# Side-chain replacements in a minibinder against a Nocardioides monooxygenase

The target was an antibiotic biosynthesis monooxygenase from Nocardioides.

Target sequence: MTTRDVVVLMPEFVARPGLGPQLRERLQLLARLSRDEDGCLEYTLLEDPTDPCRFSLYERWADAGALADHDTTSYVREFVASFDQLLDEPLRVRRLRRADGRGAAPAPGCISS

Starting binder sequence: MIKLSPAEIQESKDTLAFLRRWLPITEQYFDNKAKYMGGATPRDQRLRAQMKQEYLAKIDYLEKLLEANQ

Predicted starting complex, target first:
């Protein structure tokens, strides 16, 4: 069996007005619990210095199985269930891969601003 | 035609499953918010449309990529 690739996620959260501190506390707890999981390689909470309601995570998981196990924990499920109360927008989650060493050609039609 | 290794094929399948899981979660968020707020704001209607289109475009891209690498 081949080696499983590291999974990279970058979720972005936008708190409802006035709920930035509450969302930060929830994300801090989530990060602490997530870092104790066997398959968690990185779980870093980031904040936007220009927007007190906007946060990001940078997550690295050993493989897709580790991420799946993370998604089934009670604290992740509870956090997802709180989105309607805490967030002003749906969670945006990007699943990414390392660009280094990939053989795939760049996608044509990328639009620059 | 993009040629994928077996590991890249598996990664693409995992990403497709991820997108297919998160699209309905996103749609549910907007449904719940509209119900709670007594309707969708124009901002939320635009955001919902934009996010749905982004998910569907990525799903379509991966479906076609995987089909081409059978």
């Amino acid at each position: 069996m081949t080696t499983r690739d590291v999974v990279v996620l970058m979720p972005e959260f936008v708190a409802r007005p006035g709920l930035g501190p509450q969302l930060r506390e929830r994300l801090q707890l989530l990060a602490r619990l997530s870092r104790d999981e066997d398959g968690c390689l990185e779980y870093t909470l980031l904040e936007d210095p220009t927007d007190p309601c906007r946060f990001s995570l940078y997550e690295r998981w050993a493989d897709a199985g580790a991420l799946a196990d993370h998604d089934t924990t009670s604290y992740v499920r509870e956090f997802v269930a709180s989105f309607d109360q805490l967030l002003d927008e749906p969670l945006r989650v990007r699943r990414l891969r390392r660009a280094d060493g990939r053989g795939a050609a760049p996608a044509p039609g990328c639009i620059s601003s | 035609m993009i040629k994928l290794s077996p590991a890249e094929i598996q990664e693409s399948k995992d990403t497709l499953a991820f997108l297919r899981r998160w699209l309905p979660i996103t749609e549910q968020y907007f449904d719940n918010k509209a119900k709670y707020m007594g309707g969708a704001t124009p901002r939320d209607q635009r955001l919902r449309a934009q996010m749905k289109q982004e998910y569907l475009a990525k799903i379509d891209y991966l479906e076609k990529l995987l089909e081409a690498n059978q």

All structures and binding changes described here were computed by a predictive model, and none was measured.

## The first helix and its charged partners

A variant with glutamine in place of Glu8 and tryptophan in place of Phe18, both in the binder's first helix, left predicted affinity essentially unchanged. Glu8 had only grazed target Arg102 and Gly103, whereas glutamine lay against Gly103 and Ala104 and hydrogen-bonded to the Ala104 backbone. Tryptophan covered the same target strand residues as phenylalanine (Leu9, Val93 and Arg95), suggesting room for a larger ring but little use for it. The starting binder remained the working design.

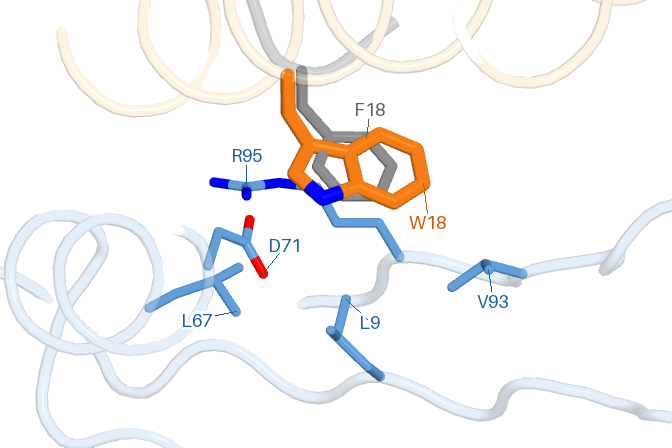
Tryptophan in place of Phe18 near target Leu9, Val93 and Arg95, with the old side chain gray, the new one orange and target residues blue. Each close-up shows one of several predicted models, with close polar atoms joined by dashes; some don't hold up in repeat predictions, and the text doesn't count them.

Phenylalanine in place of Arg21, with valine in place of Lys33, was predicted to destabilize the complex. Arg21 had formed a salt bridge with target Asp71, and Lys33 had engaged both the carboxylate and the backbone of target Asp88. Phenylalanine merely brushed target Val80, valine made no lasting contact, and the binder adopted a different pose. Losing two charge pairs probably contributed, and neither replacement was kept.

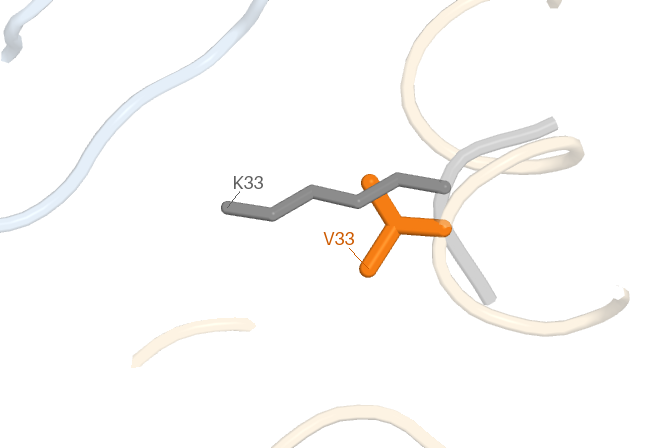
Valine in place of Lys33, with the old binder laid onto the new pose and no target residue close enough to draw.

With aspartate in place of Glu11 and arginine in place of Tyr36, the modelled interaction got stronger. The shorter acid kept the salt bridge to target Arg97 but lost the one to Arg102. Tyr36 had hardly reached target Arg16, while arginine hydrogen-bonded to the backbone of target Asp84, despite lying near the like charge of Arg16. Elsewhere, binder Thr15 gained a hydrogen bond to target Arg95, and binder Arg43 let go of target Asp88. The new hydrogen bonds may have outweighed the losses, although neither replacement was tested alone. This variant became the working design.

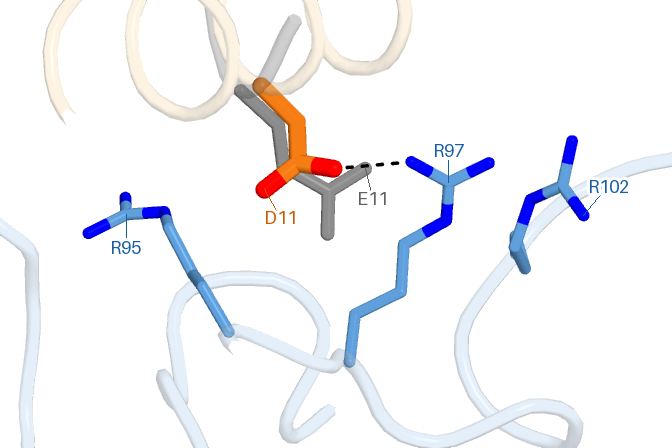
Aspartate in place of Glu11, shown with target Arg95, Arg97 and Arg102.

Lysine in place of Arg21 made no appreciable difference to the score. It preserved the salt bridge with target Asp71, so either positive side chain appeared adequate. The working design retained arginine.

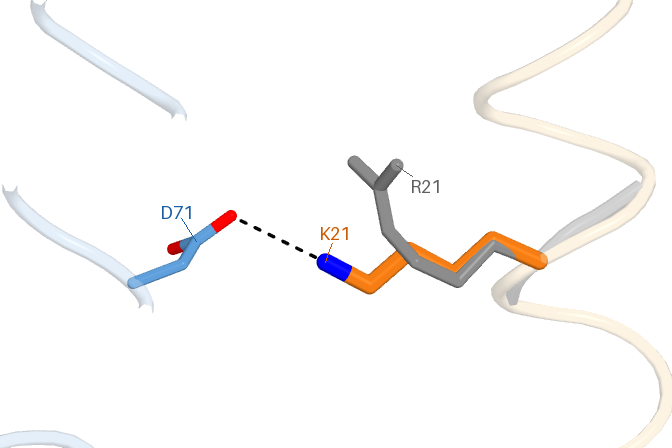
Lysine in place of Arg21 beside target Asp71.

## Around the target's Asp84–Pro90 segment and Arg95 strand

A variant carrying lysine in place of Arg36 and leucine in place of Ala57 was predicted to bind more weakly. Lysine formed a salt bridge with target Asp84 but lacked arginine's hydrogen bond to that residue's backbone, and binder Tyr29 lost its packing against target Leu87. Position 57, in the second helix, stayed clear of the target with either side chain. Arginine's broader hydrogen-bonding group may suit this site better, but an effect of leucine could not be excluded. Both replacements were discarded.

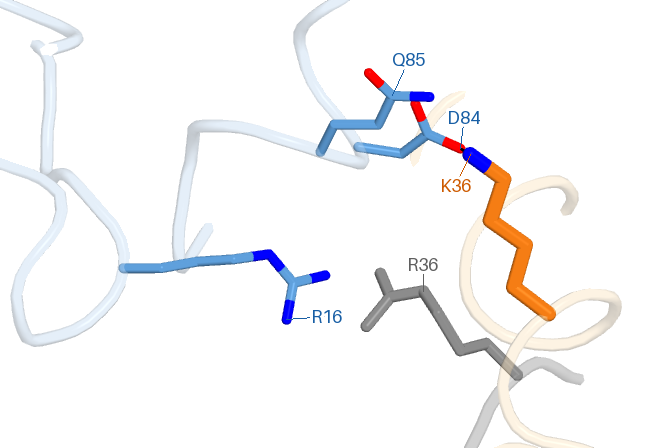
Lysine in place of Arg36, shown with target Arg16, Asp84 and Gln85.

Glutamate in place of Tyr29 decreased predicted affinity. The tyrosine had nestled among target Phe83, Leu87, Glu89 and Pro90 and hydrogen-bonded to the backbone of Leu87, Asp88 and Glu89. Glutamate retained only the Pro90 contact and brought a negative charge near target Asp84. Binder Asp14, Thr15 and Arg36 also lost polar contacts. An acid appeared poorly suited to a site combining hydrophobic surface with acidic neighbours, and tyrosine was kept.

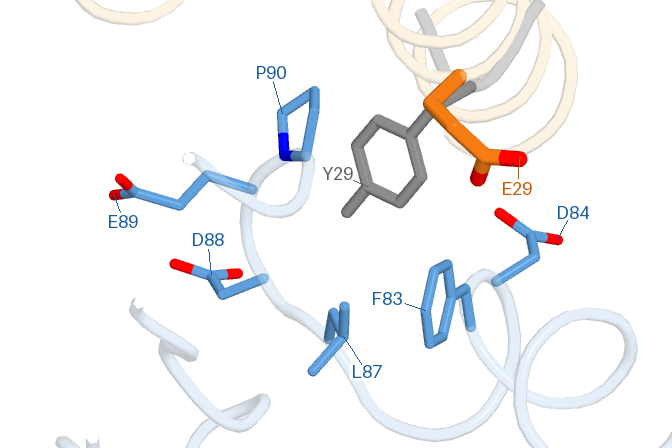
Glutamate in place of Tyr29 among target Phe83, Asp84 and Leu87 through Pro90.

Aspartate in place of Glu8, together with glycine in place of Phe18, scored about level with the working design. Either acid at position 8 formed a salt bridge with target Arg102. Glycine gave up all of the ring's packing against target Leu9, Val93 and Arg95, while salt bridges appeared from binder Asp11 to target Arg95 and from binder Arg43 to target Asp88. These may have compensated, or the ring may have mattered less than its contacts implied. The variant was not adopted.

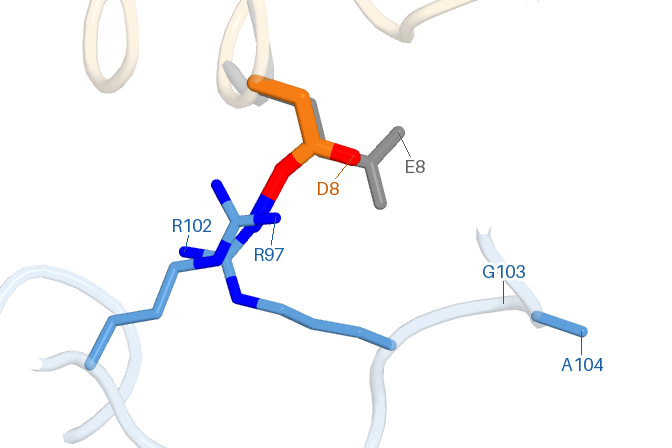
Aspartate in place of Glu8, shown with target Arg97, Arg102, Gly103 and Ala104.

Aspartate in place of Tyr29 was far inferior by the score and was rejected. Like glutamate, it touched only target Pro90 and made none of tyrosine's backbone hydrogen bonds. Binder Met51 also lost contact with Pro90. The heavier penalty may reflect a shorter acid that filled even less of the site and is less favorable in a helix.

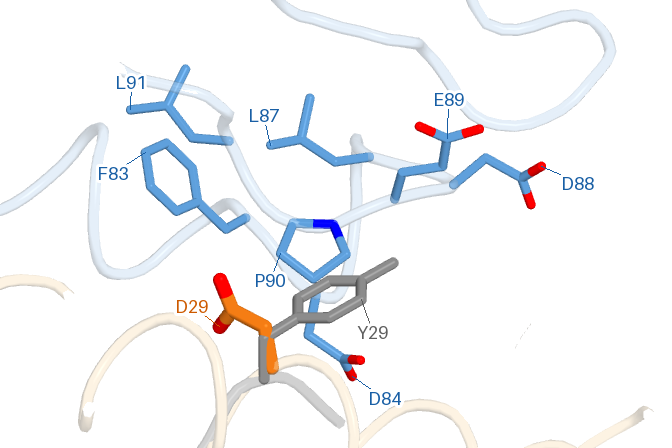
Aspartate in place of Tyr29, shown with target Phe83, Asp84 and Leu87 through Leu91.

## Positions outside the contact surface

Predicted affinity held steady with glutamate in place of Gln53. Neither side chain at this second-helix position engaged the target consistently, so the added charge had no evident partner. The working design stayed as it was.

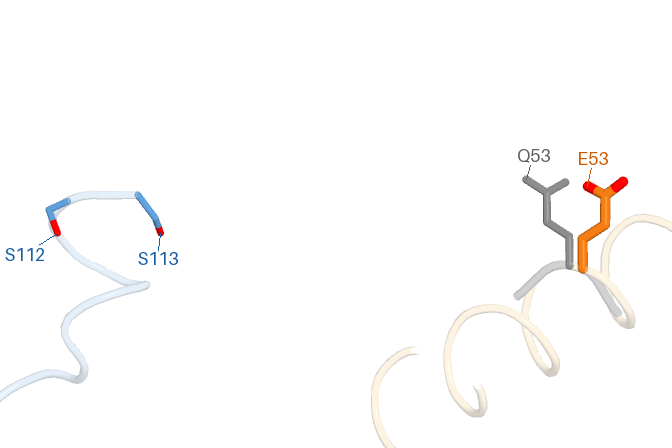
Glutamate in place of Gln53, shown with target Ser112 and Ser113.

Phenylalanine in place of Leu23, in the first helix, was predicted to stabilize the complex and entered the working design. Neither residue made a persistent contact with the target, so the contacts did not explain the gain. Altered packing within the binder was one untested possibility.

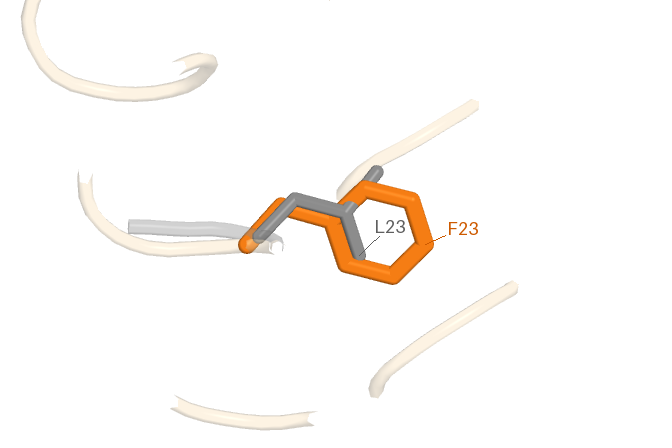
Phenylalanine in place of Leu23, with no target residue close enough to draw.

## The middle of the first helix

The modelled interaction got weaker with lysine in place of Asp14. Aspartate had formed a salt bridge with target Arg95, whereas lysine only skimmed Arg95 and Ala64. Binder Thr15 lost its packing against Arg95, and binder Trp22 and Tyr29 both lost theirs against target Phe83. Reversing the charge beside an arginine probably loosened the helix's fit, and Asp14 was retained.

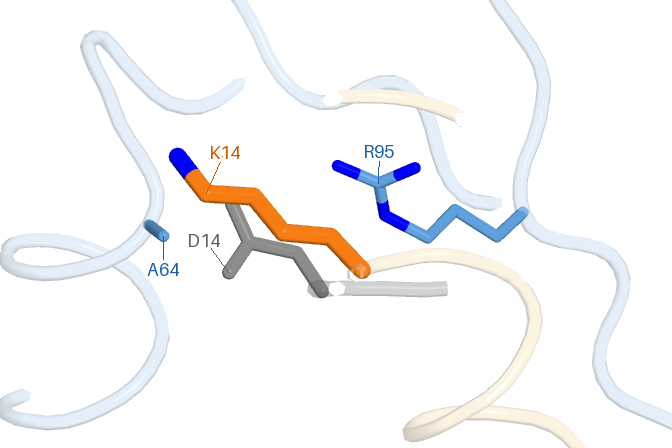
Lysine in place of Asp14 near target Ala64 and Arg95.

A variant with tyrosine in place of Trp22 and aspartate in place of Met51 was predicted to bind more tightly. Tryptophan had rested against target Phe83, Leu91 and Val93. Tyrosine kept the latter two contacts and added packing and a hydrogen bond to target Asp71. In the second helix, Met51 had lain against target Pro90 and Arg92, while aspartate only brushed Leu91.

Binder Phe18, Arg21 and Ile25 also gained contacts with target Leu67, Ala68 and Val80, respectively, although the Asp14–Arg95 and Lys33–Asp88 binder–target salt bridges were lost. A smaller ring with a hydroxyl may have let the binder settle closer to the target's helices, but the two replacements' effects could not be separated. Both were carried into the working design.

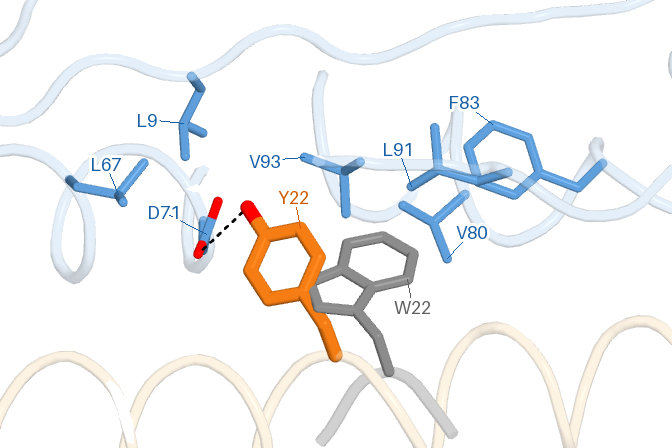
Tyrosine in place of Trp22, surrounded by target residues including Asp71, Phe83, Leu91 and Val93.

Arginine in place of Ile25, combined with proline in place of Arg36, sharply decreased predicted affinity. Ile25 had covered target Val80 and Phe83, but arginine reached only Val80. Proline abolished Arg36's salt bridge and backbone hydrogen bond with target Asp84. The pose shifted, and binder Asp14, Arg21 and Tyr22 lost packing contacts. A charge on a hydrophobic patch and a proline within a helix were both plausible causes, and neither was kept.

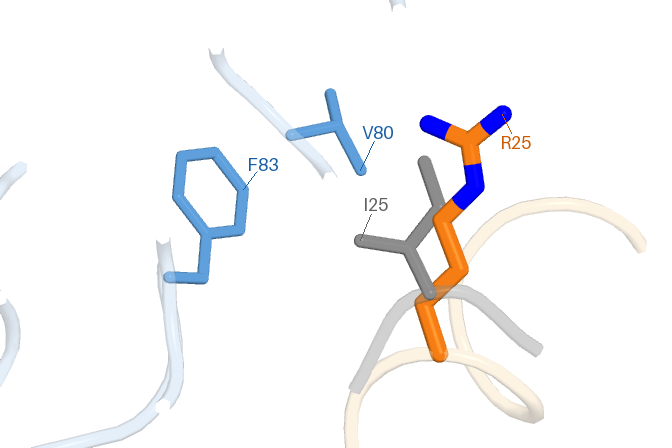
Arginine in place of Ile25 beside target Val80 and Phe83.

## The flanks of the interface and the Pro90 loop

Lysine in place of Glu8 and leucine in place of Phe30 together were much inferior by the score and were dropped. Glu8 had lightly touched target Arg102 and Gly103, and Phe30 had leaned on target Pro90. The variant could not be placed reliably on the target, so its contacts were unknown. Repulsion from Arg102 or loss of the ring against the proline could have contributed.

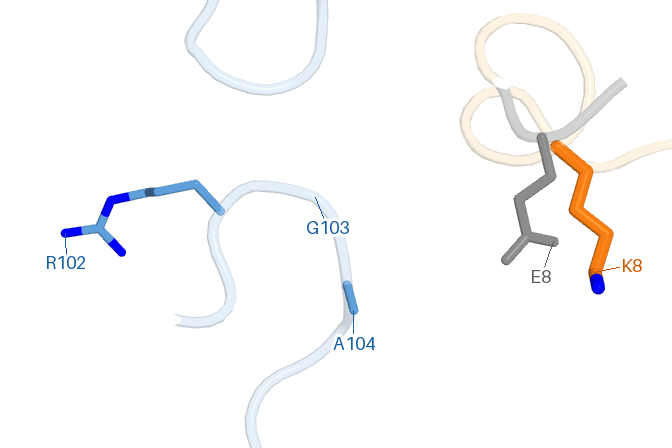
Lysine in place of Glu8, shown with target Arg102, Gly103 and Ala104.

Tyrosine in place of Lys33 was predicted to destabilize the complex severely, and lysine was retained. The variant's binding orientation was uncertain, and lysine's by now marginal contacts with target Asp84 and Asp88 did not account for so large a loss. A flexible positive side chain may have complemented this acidic region without needing a fixed salt bridge.

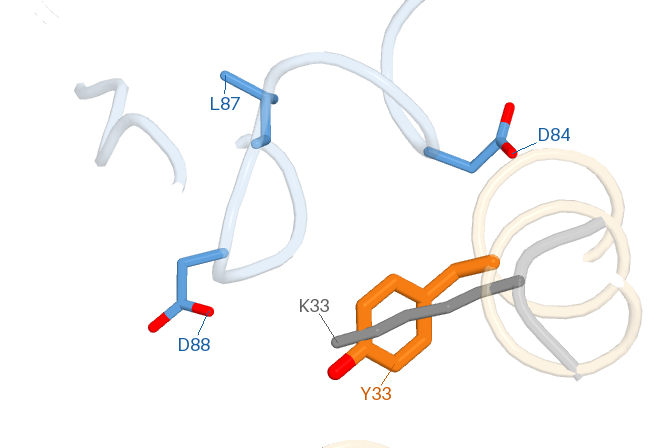
Tyrosine in place of Lys33 near target Asp84, Leu87 and Asp88, with the variant laid onto the earlier design's pose.

With serine in place of Thr15 and glutamate in place of Lys33, the modelled interaction became much weaker. Serine kept the hydrogen bond to target Arg95 but, lacking threonine's methyl group, lost the packing against it. Glutamate formed a salt bridge with target Arg16, yet binder Arg36 lost its hydrogen bond to the target Asp84 backbone, and binder Phe18 and Tyr22 lost packing contacts. The result fitted a preference for positive charge at position 33, although serine may have shared the cost. The working design was unchanged.

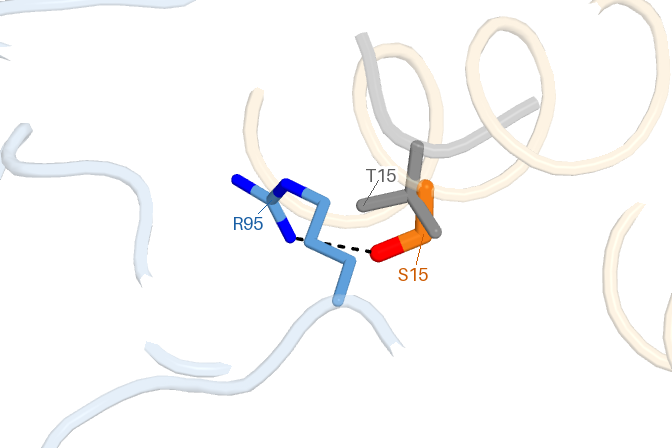
Serine in place of Thr15 beside target Arg95.

A variant with tyrosine in place of Arg21 and tryptophan in place of Tyr29 was predicted to bind far more weakly and was set aside. Tyrosine at position 21 lost arginine's contact with target Ala68 and its salt bridge to Asp71, and binder Tyr22 lost its hydrogen bond to the same aspartate. Tryptophan still packed broadly, from target Phe83 to Pro90, but hydrogen-bonded to the Phe83 backbone instead of the Leu87–Glu89 loop. Renewed bonds from binder Asn32 and Lys33 to target Asp84 and Asp88 did not compensate. Disruption at either Asp71 or the loop could explain the decline.

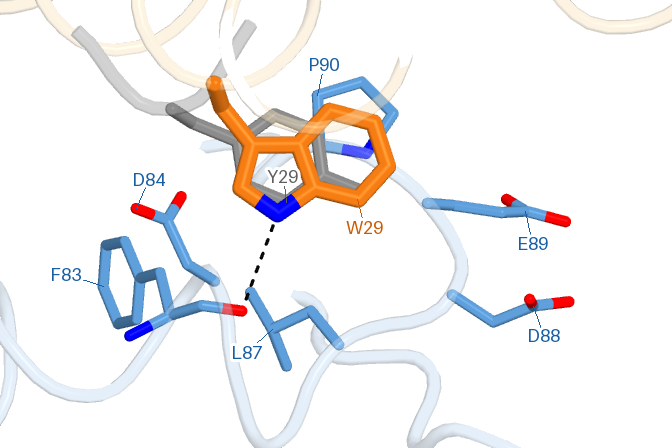
Tryptophan in place of Tyr29 among target Phe83, Asp84 and Leu87 through Pro90.

## The resulting design and the target's preferences

The best design overall carried aspartate in place of Glu11, tyrosine in place of Trp22, phenylalanine in place of Leu23, arginine in place of Tyr36 and aspartate in place of Met51. It was far superior to the starting binder by the score, and its interface was predicted with confidence.

Final binder sequence: MIKLSPAEIQDSKDTLAFLRRYFPITEQYFDNKAKRMGGATPRDQRLRAQDKQEYLAKIDYLEKLLEANQ

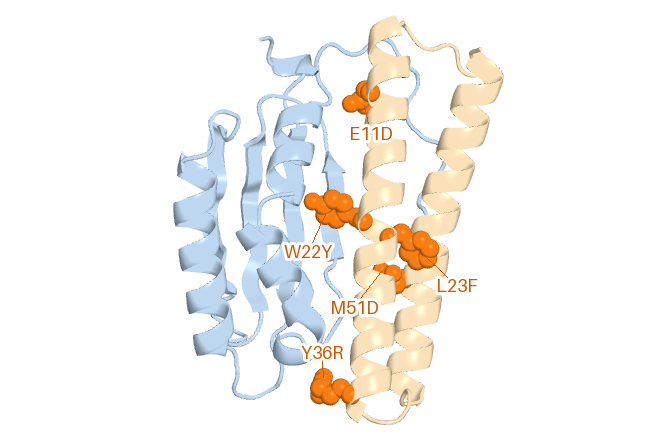
The whole final complex, with the target pale blue, the binder pale orange and the side chains that differ from the start as orange spheres.

The predictions favored a binder whose first helix carried most of the interface. Tyr29 had the clearest support, pairing a ring against target Phe83, Leu87 and Pro90 with hydrogen bonds to the loop backbone. Beside it, the favored design placed hydrophobic Ile25 on target Val80 and Phe83, Phe30 on Pro90, and Tyr22 where it could both cover Leu91 and Val93 and bond to Asp71, though these three were varied only in pairs with other replacements. Phenylalanine was preferred to leucine at position 23, away from the target, while position 18 appeared tolerant despite its many contacts.

Around this core, the predictions favored complementary charge. Acids at binder positions 11 and 14, along with Thr15, suited the region around target Arg95 and Arg97. Arginine or lysine at position 21 suited target Asp71, and Lys33 and Arg36 suited the acidic stretch around Asp84 and Asp88. From the second helix, Arg43 paired with target Asp88 and Glu89, and Glu54 with target Arg92, but neither was varied.

The clearest things to avoid, by these predictions, were an acid at binder position 29, lysine at 14 and tyrosine at 33. Paired replacements also cautioned against an aromatic residue at 21, any other loss of positive charge at 33, lysine at 8, arginine at 25 and proline at 36.